Engineer: The target is a glyoxalase-like domain-containing protein from Actinomycetes: MGLRVDLTLDTRDAVTLAAFWKLALGYEDEPPPAPFTTRDEWVASFGEDPDDAGGGGAWLRDPAGAGPRLVLLDVPEPKVAKNRLHLDIRVAAGPDPWQGITAKADELVAAGGSVQQVYPGHHIVMTDPEGNEFCVGN

The starting nanobody, numbered sequentially along its chain, is: QVQLVESGGGLVQAGGSLRLSCVVSGSVSRILSMGWYRQAPGKQRELVAAINLITPIEYVDSVKGRFTISKDNAKKTVYLQMNSLKPEDTADYFCNLALRGGERENVWGQGTQVTVSS

Modelled complex:
């Protein structure tokens, strides 16, 4: 009877941001609720005015079922300040823990992220394509 | 301006059925949630059923299997089908619309009374 925690991240472009975070977390798309076969059908079922469709979202889950759901929701506001909550991605420590961290960071840069600060041997501070701050470490 | 108008309440005998309607008027965008709440005399307002972008469909445990939330987008109407009604379902029922982004707004209807006689 414990609590469940889901994460919601507001975004200006859920499609682009979902591609990044699926790679970053190893997450997959969560299927829409029955009877819908696509998330677009699900969102459309909310009946927003056709001339003012509110955009969409992305629903991401850990295929292992261990981590929280990550829901990305399109909102009209851009990011304007540093986030006070950020994720710490913990890469499994192999025989060379720092190389594992830098390899992950390089992968995420190639996917549209950016390095903000490097603490050699310890962790790397990054941002996603929309500037949301997070860390990569062990 | 978004407005919600409920209808379909009334007096019904235990075991009976009612269908509540909530007509949504005005321009609507960025819907997070739409649903039904109820408030019995002397009690706090409680969620009954909701359709939600994050957790798709929610029912309070006491109505599961008896109540069904649905919507008709062409009519801009949210329904609550209430079957196997019990006296403890007696309450004012309120339609609610929640929006995402900006200032998160909750829009409420004026409510419709459901009375279930034993």
């Amino acid at each position: 009877m414990g609590l469940r925690v889901d994460l919601t991240l507001d975004t200006r472009d859920a499609v682009t941001l979902a591609a990044f975070w699926k790679l970053a977390l190893g997450y997959e798309d969560e299927p829409p609720p029955a009877p819908f076969t696509t998330r677009d059908e699900w969102v459309a079922s909310f009946g927003e005015d056709p001339d003012d469709a509110g955009g969409g979202g992305a629903w991401l889950r850990d295929p292992a079922g261990a981590g929280p759901r990550l829901v990305l929701l399109d909102v009209p506001e851009p990011k304007v300040a540093k986030n006070r909550l950020h994720l710490d991605i913990r890469v499994a420590a192999g025989p060379d823990p720092w190389q594992g961290i830098t390899a992950k960071a390089d992968e995420l840069v190639a996917a549209g992220g950016s390095v903000q600060q490097v603490y050699p041997g310890h962790h790397i501070v990054m941002t996603d394509p929309e500037g949301n701050e997070f860390c990569v470490g062990n | 301006q978004v407005q919600l108008v409920e209808s379909g309440g009334g007096l019904v005998q235990a075991g009976g059925s009612l269908r509540l309607s909530c007509v949504v008027s005005g321009s609507v965008s960025r819907i997070l949630s739409m649903g039904w709440y109820r408030q019995a005399p002397g009690k706090q307002r409680e969620l009954v059923a909701a359709i939600n972008l994050i957790t798709p469909i929610e029912y309070v445990d006491s109505v599961k299997g008896r109540f069904t939330i649905s919507k008709d987008n062409a009519k801009k109407t949210v329904y609550l089908q209430m079957n196997s009604l019990k006296p403890e379902d007696t309450a004012d029922y309120f339609c609610n619309l929640a929006l995402r982004g900006g200032e998160r707004e909750n829009v409420w209807g004026q409510g419709t009374q459901v009375t279930v006689s034993s």

Where does it sit?

Analyst: CDR1 follows an acidic target loop containing Glu48 and Asp49. CDR2 covers the target's helical Trp42 and Phe46 and its strand residues Trp59, Val71 and Leu73, while CDR3 reaches toward its Asp74 and Glu77. All structures and outcomes here are computed, with none measured experimentally.

Engineer: With that as the template, what does S27R+I54Y do?

Analyst: It scores far below the template. Binder Ser27 hydrogen-bonds to target Asp49, and binder Ile54 rests against target Val71 and Leu73. Tyrosine may crowd that strand surface, but the variant has no reliable pose to check.

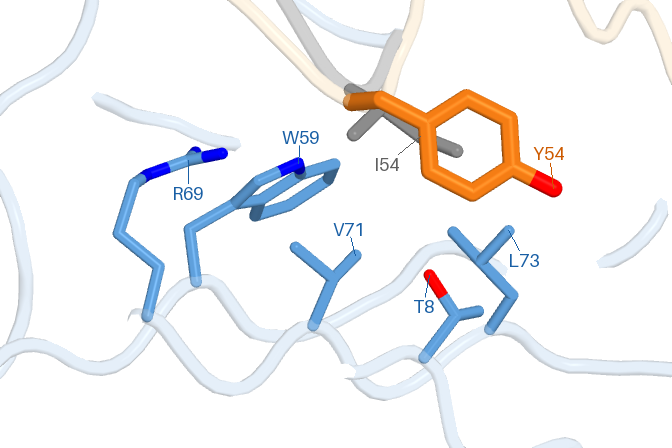
I54Y near target Arg69, Val71 and Leu73, with the old side chain gray, the new one orange and target residues blue. In every panel, a dashed line is a polar contact in that particular model; the text follows the consensus of the predictions, so the two can differ.

Engineer: And R30G+L53R?

Analyst: That underperforms badly in silico, and its placement is uncertain. Glycine removes binder Arg30's contact with target Pro76, while arginine puts a charge where binder Leu53 meets the target's nonpolar Phe46 and Leu73. Either could hurt.

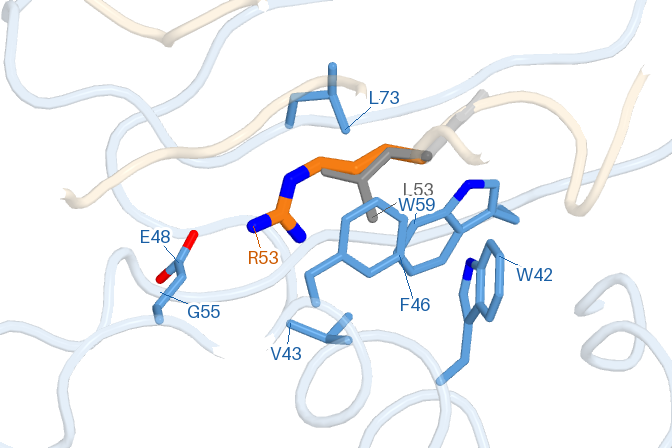
L53R, overlaid on the template's pose, near target Phe46, Trp59 and Leu73.

Engineer: What about S29T+R100Y?

Analyst: It scores below the template, without a dependable pose. Binder Ser29 touches target Asp52, while Arg100 in CDR3 forms a salt bridge with target Glu48 and hydrogen-bonds to the target's backbone. Tyrosine cannot supply that charge.

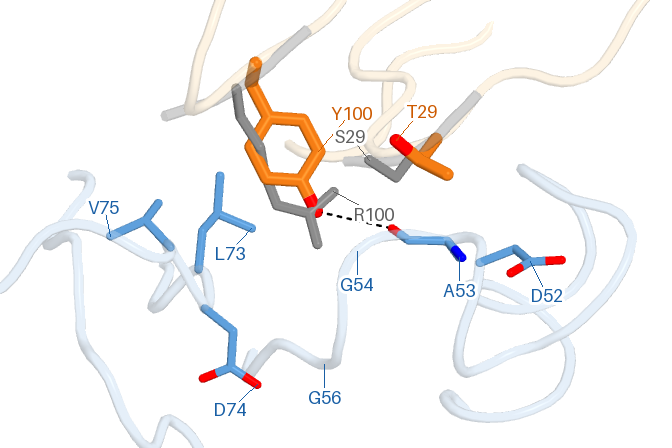
S29T+R100Y near target Asp52, Leu73 and Asp74.

Engineer: How does S29Q+L53N fare?

Analyst: It falls far below the template. Binder position 29 lengthens beside target Asp52, and position 53 turns polar. Asparagine probably suits target Phe46 and Leu73 poorly, though the model cannot place the variant.

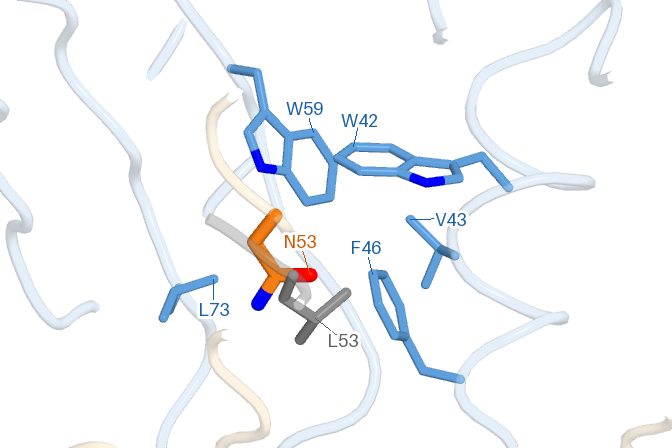
L53N near target Phe46, Trp59 and Leu73.

Engineer: What happens with S29T+I51Q?

Analyst: It outperforms the template in silico and replaces it. Binder Ile51 lay against target Trp42 and Phe46; glutamine keeps the Phe46 contact and hydrogen-bonds to target Ser45, plausibly suiting this partly polar helix. Binder Thr29 only grazes target Glu48, and binder Arg104 gains a salt bridge to target Asp10. Neither edit is isolated.

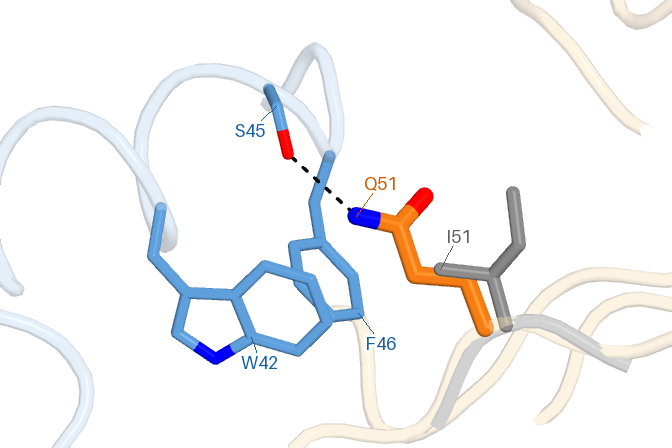
I51Q beside target Trp42, Ser45 and Phe46.

Engineer: From there, I31D+R104A?

Analyst: It underperforms heavily in silico, with no trustworthy pose. Binder Ile31 nestles against target Phe46 and Glu48, where aspartate would offer less nonpolar surface and could be repelled. Alanine also removes the bridge to target Asp10.

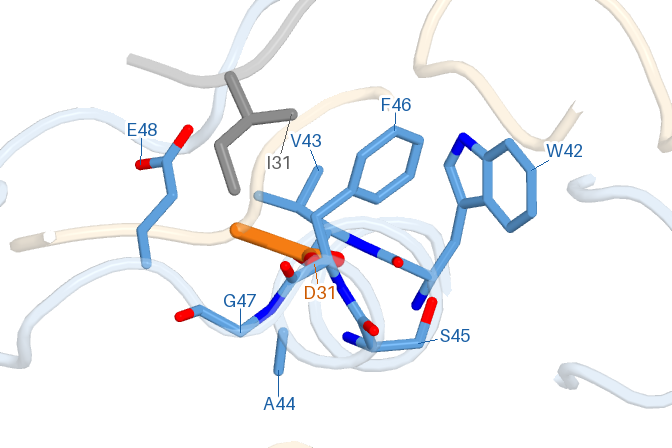
I31D, overlaid on the template's pose, near target Phe46 and Glu48.

Engineer: And V28I+I54P?

Analyst: This scores far below the template, its pose unresolved. Binder Val28 and Ile54 hydrogen-bond through their backbones to target Asp49 and Arg69, respectively. Proline restricts the backbone and lacks an amide hydrogen, so it may distort CDR2.

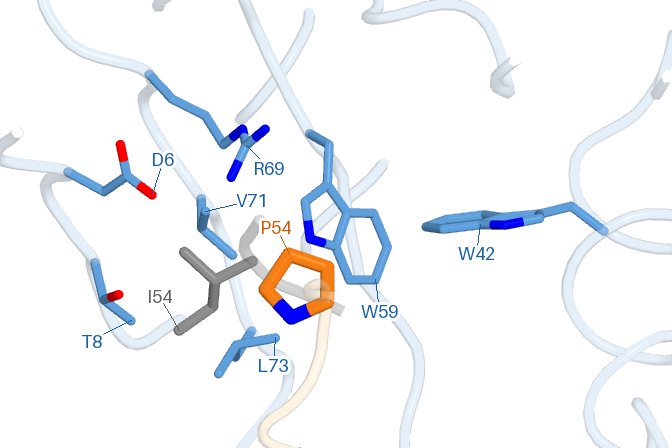
I54P near target Arg69, Val71 and Leu73.

Engineer: What about G101A+R104K?

Analyst: It lands far below the template and cannot be placed reliably. Binder Gly101 skims target Val75, Pro76 and Glu77, and may need its flexibility. Lysine keeps the charge facing target Asp10, so charge there does not secure the outcome.

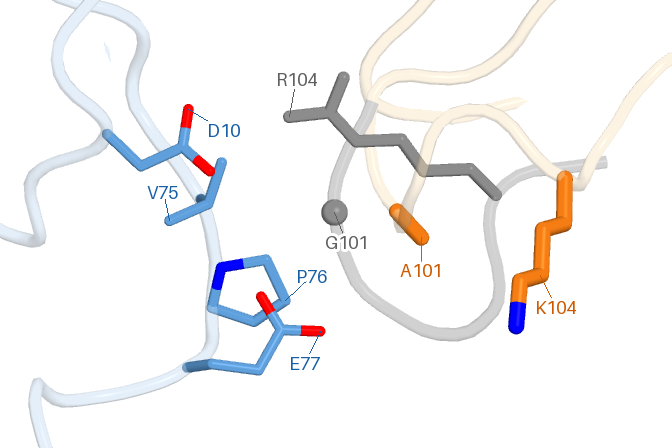
G101A+R104K, overlaid on the template's pose, near target Asp10 and Pro76.

Engineer: How about I31L+L53I?

Analyst: The pair underperforms sharply in silico, leaving the pose uncertain. Both binder residues touch target Phe46, and the edits only shift their branching. Shape therefore seems to matter alongside hydrophobicity.

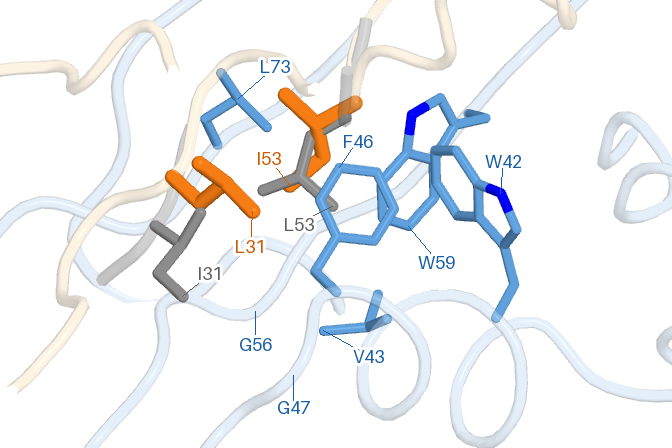
I31L+L53I around target Phe46, Trp59 and Leu73.

Engineer: And T55I+R100E?

Analyst: It scores far below the template, with no credible pose. Binder Thr55 only brushes target Asp6 and Trp42. Glutamate reverses the charge that binder Arg100 presents to target Glu48, making repulsion a plausible cause.

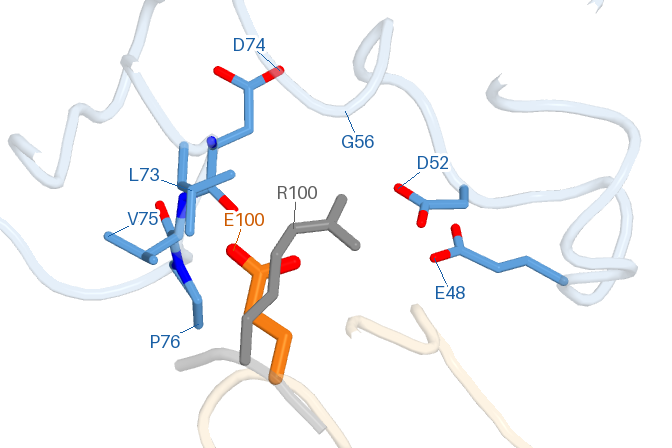
R100E, overlaid on the template's pose, near target Glu48 and Asp74.

Engineer: What does G101Y+R104I do?

Analyst: It underperforms in silico. The binder gains a bulky ring near target Pro76 and loses its charge opposite target Asp10. Without a firm pose, the cause stays open.

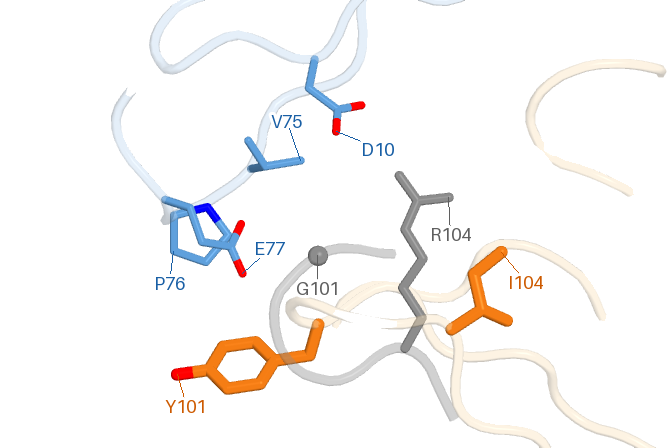
G101Y+R104I near target Asp10, Pro76 and Glu77.

Engineer: And L32M+P56G?

Analyst: It scores far above the template and takes its place. The direct contacts explain little: binder position 32 only grazes target Phe46 before and after, as position 56 does target Pro33. Glycine may let CDR2 settle differently, since binder Leu53 gains a backbone hydrogen bond to target Trp42. Binder Arg30 also gains a salt bridge to target Glu77, while binder Arg100 loses its bridge to target Glu48. The credit belongs to the pair.

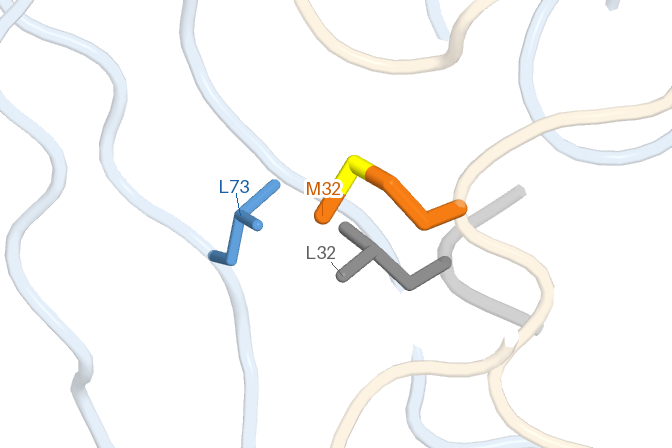
L32M near target Leu73.

Engineer: On that template, R30K+I54F?

Analyst: It scores below the template. Binder Lys30 keeps the backbone bond to target Glu48 but loses arginine's contacts with target Pro76 and Glu77. Binder Phe54 touches target Asp6 and Val71 but leaves Leu73, and binder Leu53 loses its bond to target Trp42. The ring may displace the loop.

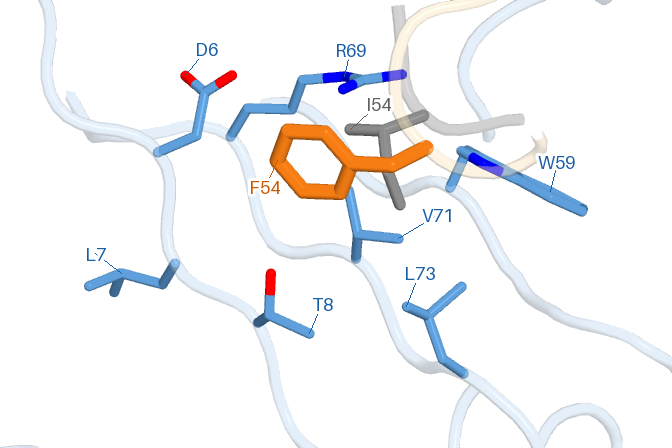
I54F near target Asp6, Val71 and Leu73.

Engineer: What about I31F+L53I?

Analyst: This underperforms in silico. Binder Phe31 keeps isoleucine's contacts, and binder Ile53 still meets target Phe46, Trp59 and Leu73. However, its backbone bond to target Trp42 disappears, perhaps because branching close to the backbone alters the fit.

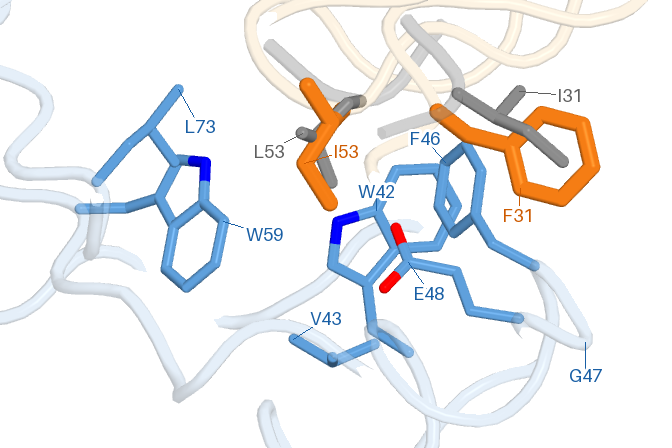
I31F+L53I around target Trp42, Phe46 and Trp59.

Engineer: And Q51G+I54P?

Analyst: It drops far below the template, with no settled pose. Glycine strips away the binder side chain that meets target Trp42, Ser45 and Phe46. Proline may again strain CDR2, where binder Ile54's backbone now bonds to target Trp59.

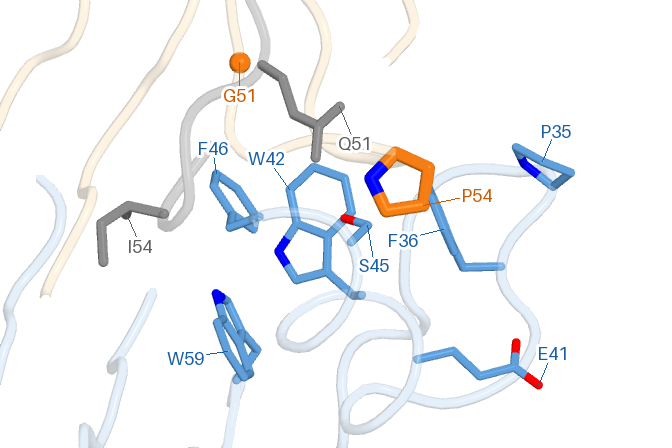
Q51G+I54P, overlaid on the template's pose, near target Trp42, Ser45 and Phe46.

Engineer: How does R30N+G56M do?

Analyst: It underperforms by a wide margin in silico, and its pose is unreliable. Asparagine cannot reproduce binder Arg30's bridge to target Glu77, and methionine may crowd or stiffen CDR2 beside target Pro33 and Trp42.

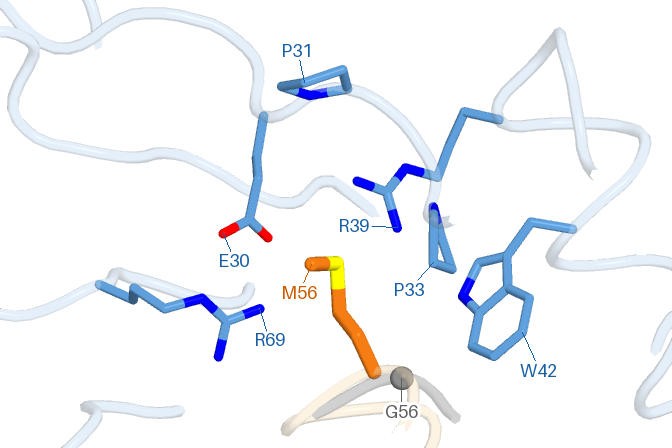
G56M near target Pro33 and Trp42.

Engineer: What happens with M34F+I54T?

Analyst: It outperforms the template in silico and becomes the new one. Binder Phe34 meets target Phe46 as methionine did, perhaps with better aromatic packing. Binder Thr54, branched like isoleucine but smaller, keeps target Val71 and Leu73, while its backbone bond moves from target Trp59 to Arg69. Either edit could drive the gain.

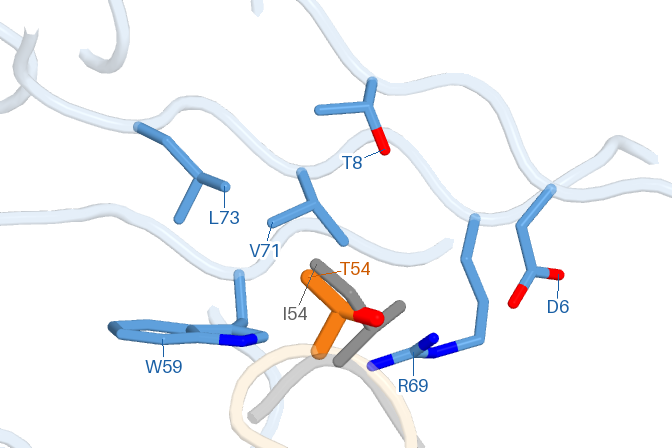
I54T near target Arg69, Val71 and Leu73.

Engineer: And L53M+R100Y?

Analyst: It scores below the template. Binder Tyr100 gains packing with target Leu73 and a bond to target Gly56's backbone, where arginine made only light contact. But binder Met53 loses leucine's backbone bonds to target Trp42 and Trp59, and binder Thr54 leaves target Val71 and Leu73. Those losses seem to outweigh the gains.

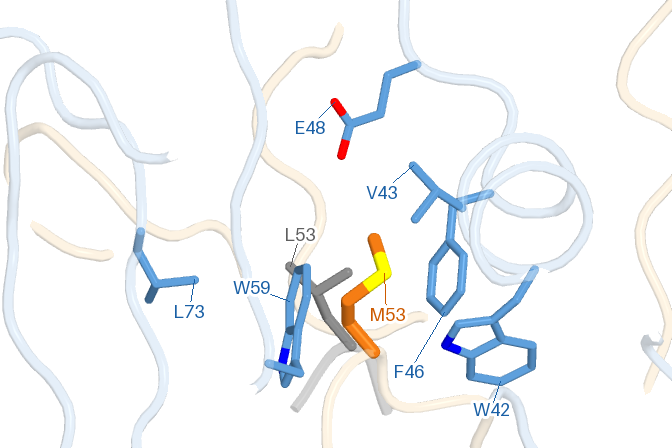
L53M near target Trp42, Phe46 and Trp59.

Engineer: Which design comes out best?

Analyst: The one carrying S29T+L32M+M34F+I51Q+I54T+P56G, which scores far above the start and has a confidently predicted interface: QVQLVESGGGLVQAGGSLRLSCVVSGSVTRIMSFGWYRQAPGKQRELVAAQNLTTGIEYVDSVKGRFTISKDNAKKTVYLQMNSLKPEDTADYFCNLALRGGERENVWGQGTQVTVSS

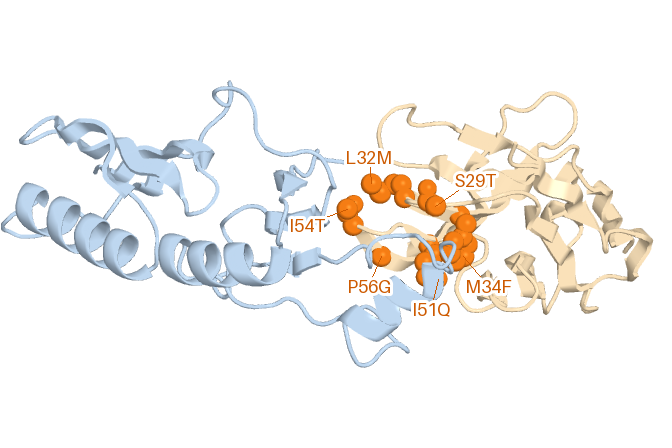
The final complex, with the target pale blue, the binder pale orange and side chains changed from the start as orange spheres.

Engineer: So what does this target want from a binder?

Analyst: The predictions favor surrounding target Phe46 with the binder's nonpolar Ile31, Phe34 and Leu53, plus Gln51, which also hydrogen-bonds to target Ser45. Leucine looks especially well matched at binder position 53, where its backbone bonds to target Trp42 and Trp59. They favor compact, branched threonine at 54, against target Val71 and Leu73, and flexible glycine at 56.

The target's acidic loop is held by binder Ser27, the CDR1 backbone and a salt bridge from framework Lys76 to target Asp49. Binder Lys71 and Asn73 bond to the target helix's backbone. Keeping binder Arg30, Arg100 and Arg104 is also favored, although their salt bridges do not persist in the final model.

Because the edits come in pairs, each preference is an inference. The predictions discourage replacing binder Ile31 or Leu53 even with similar residues, putting proline or an aromatic ring at binder position 54, and adding negative charge near target Glu48.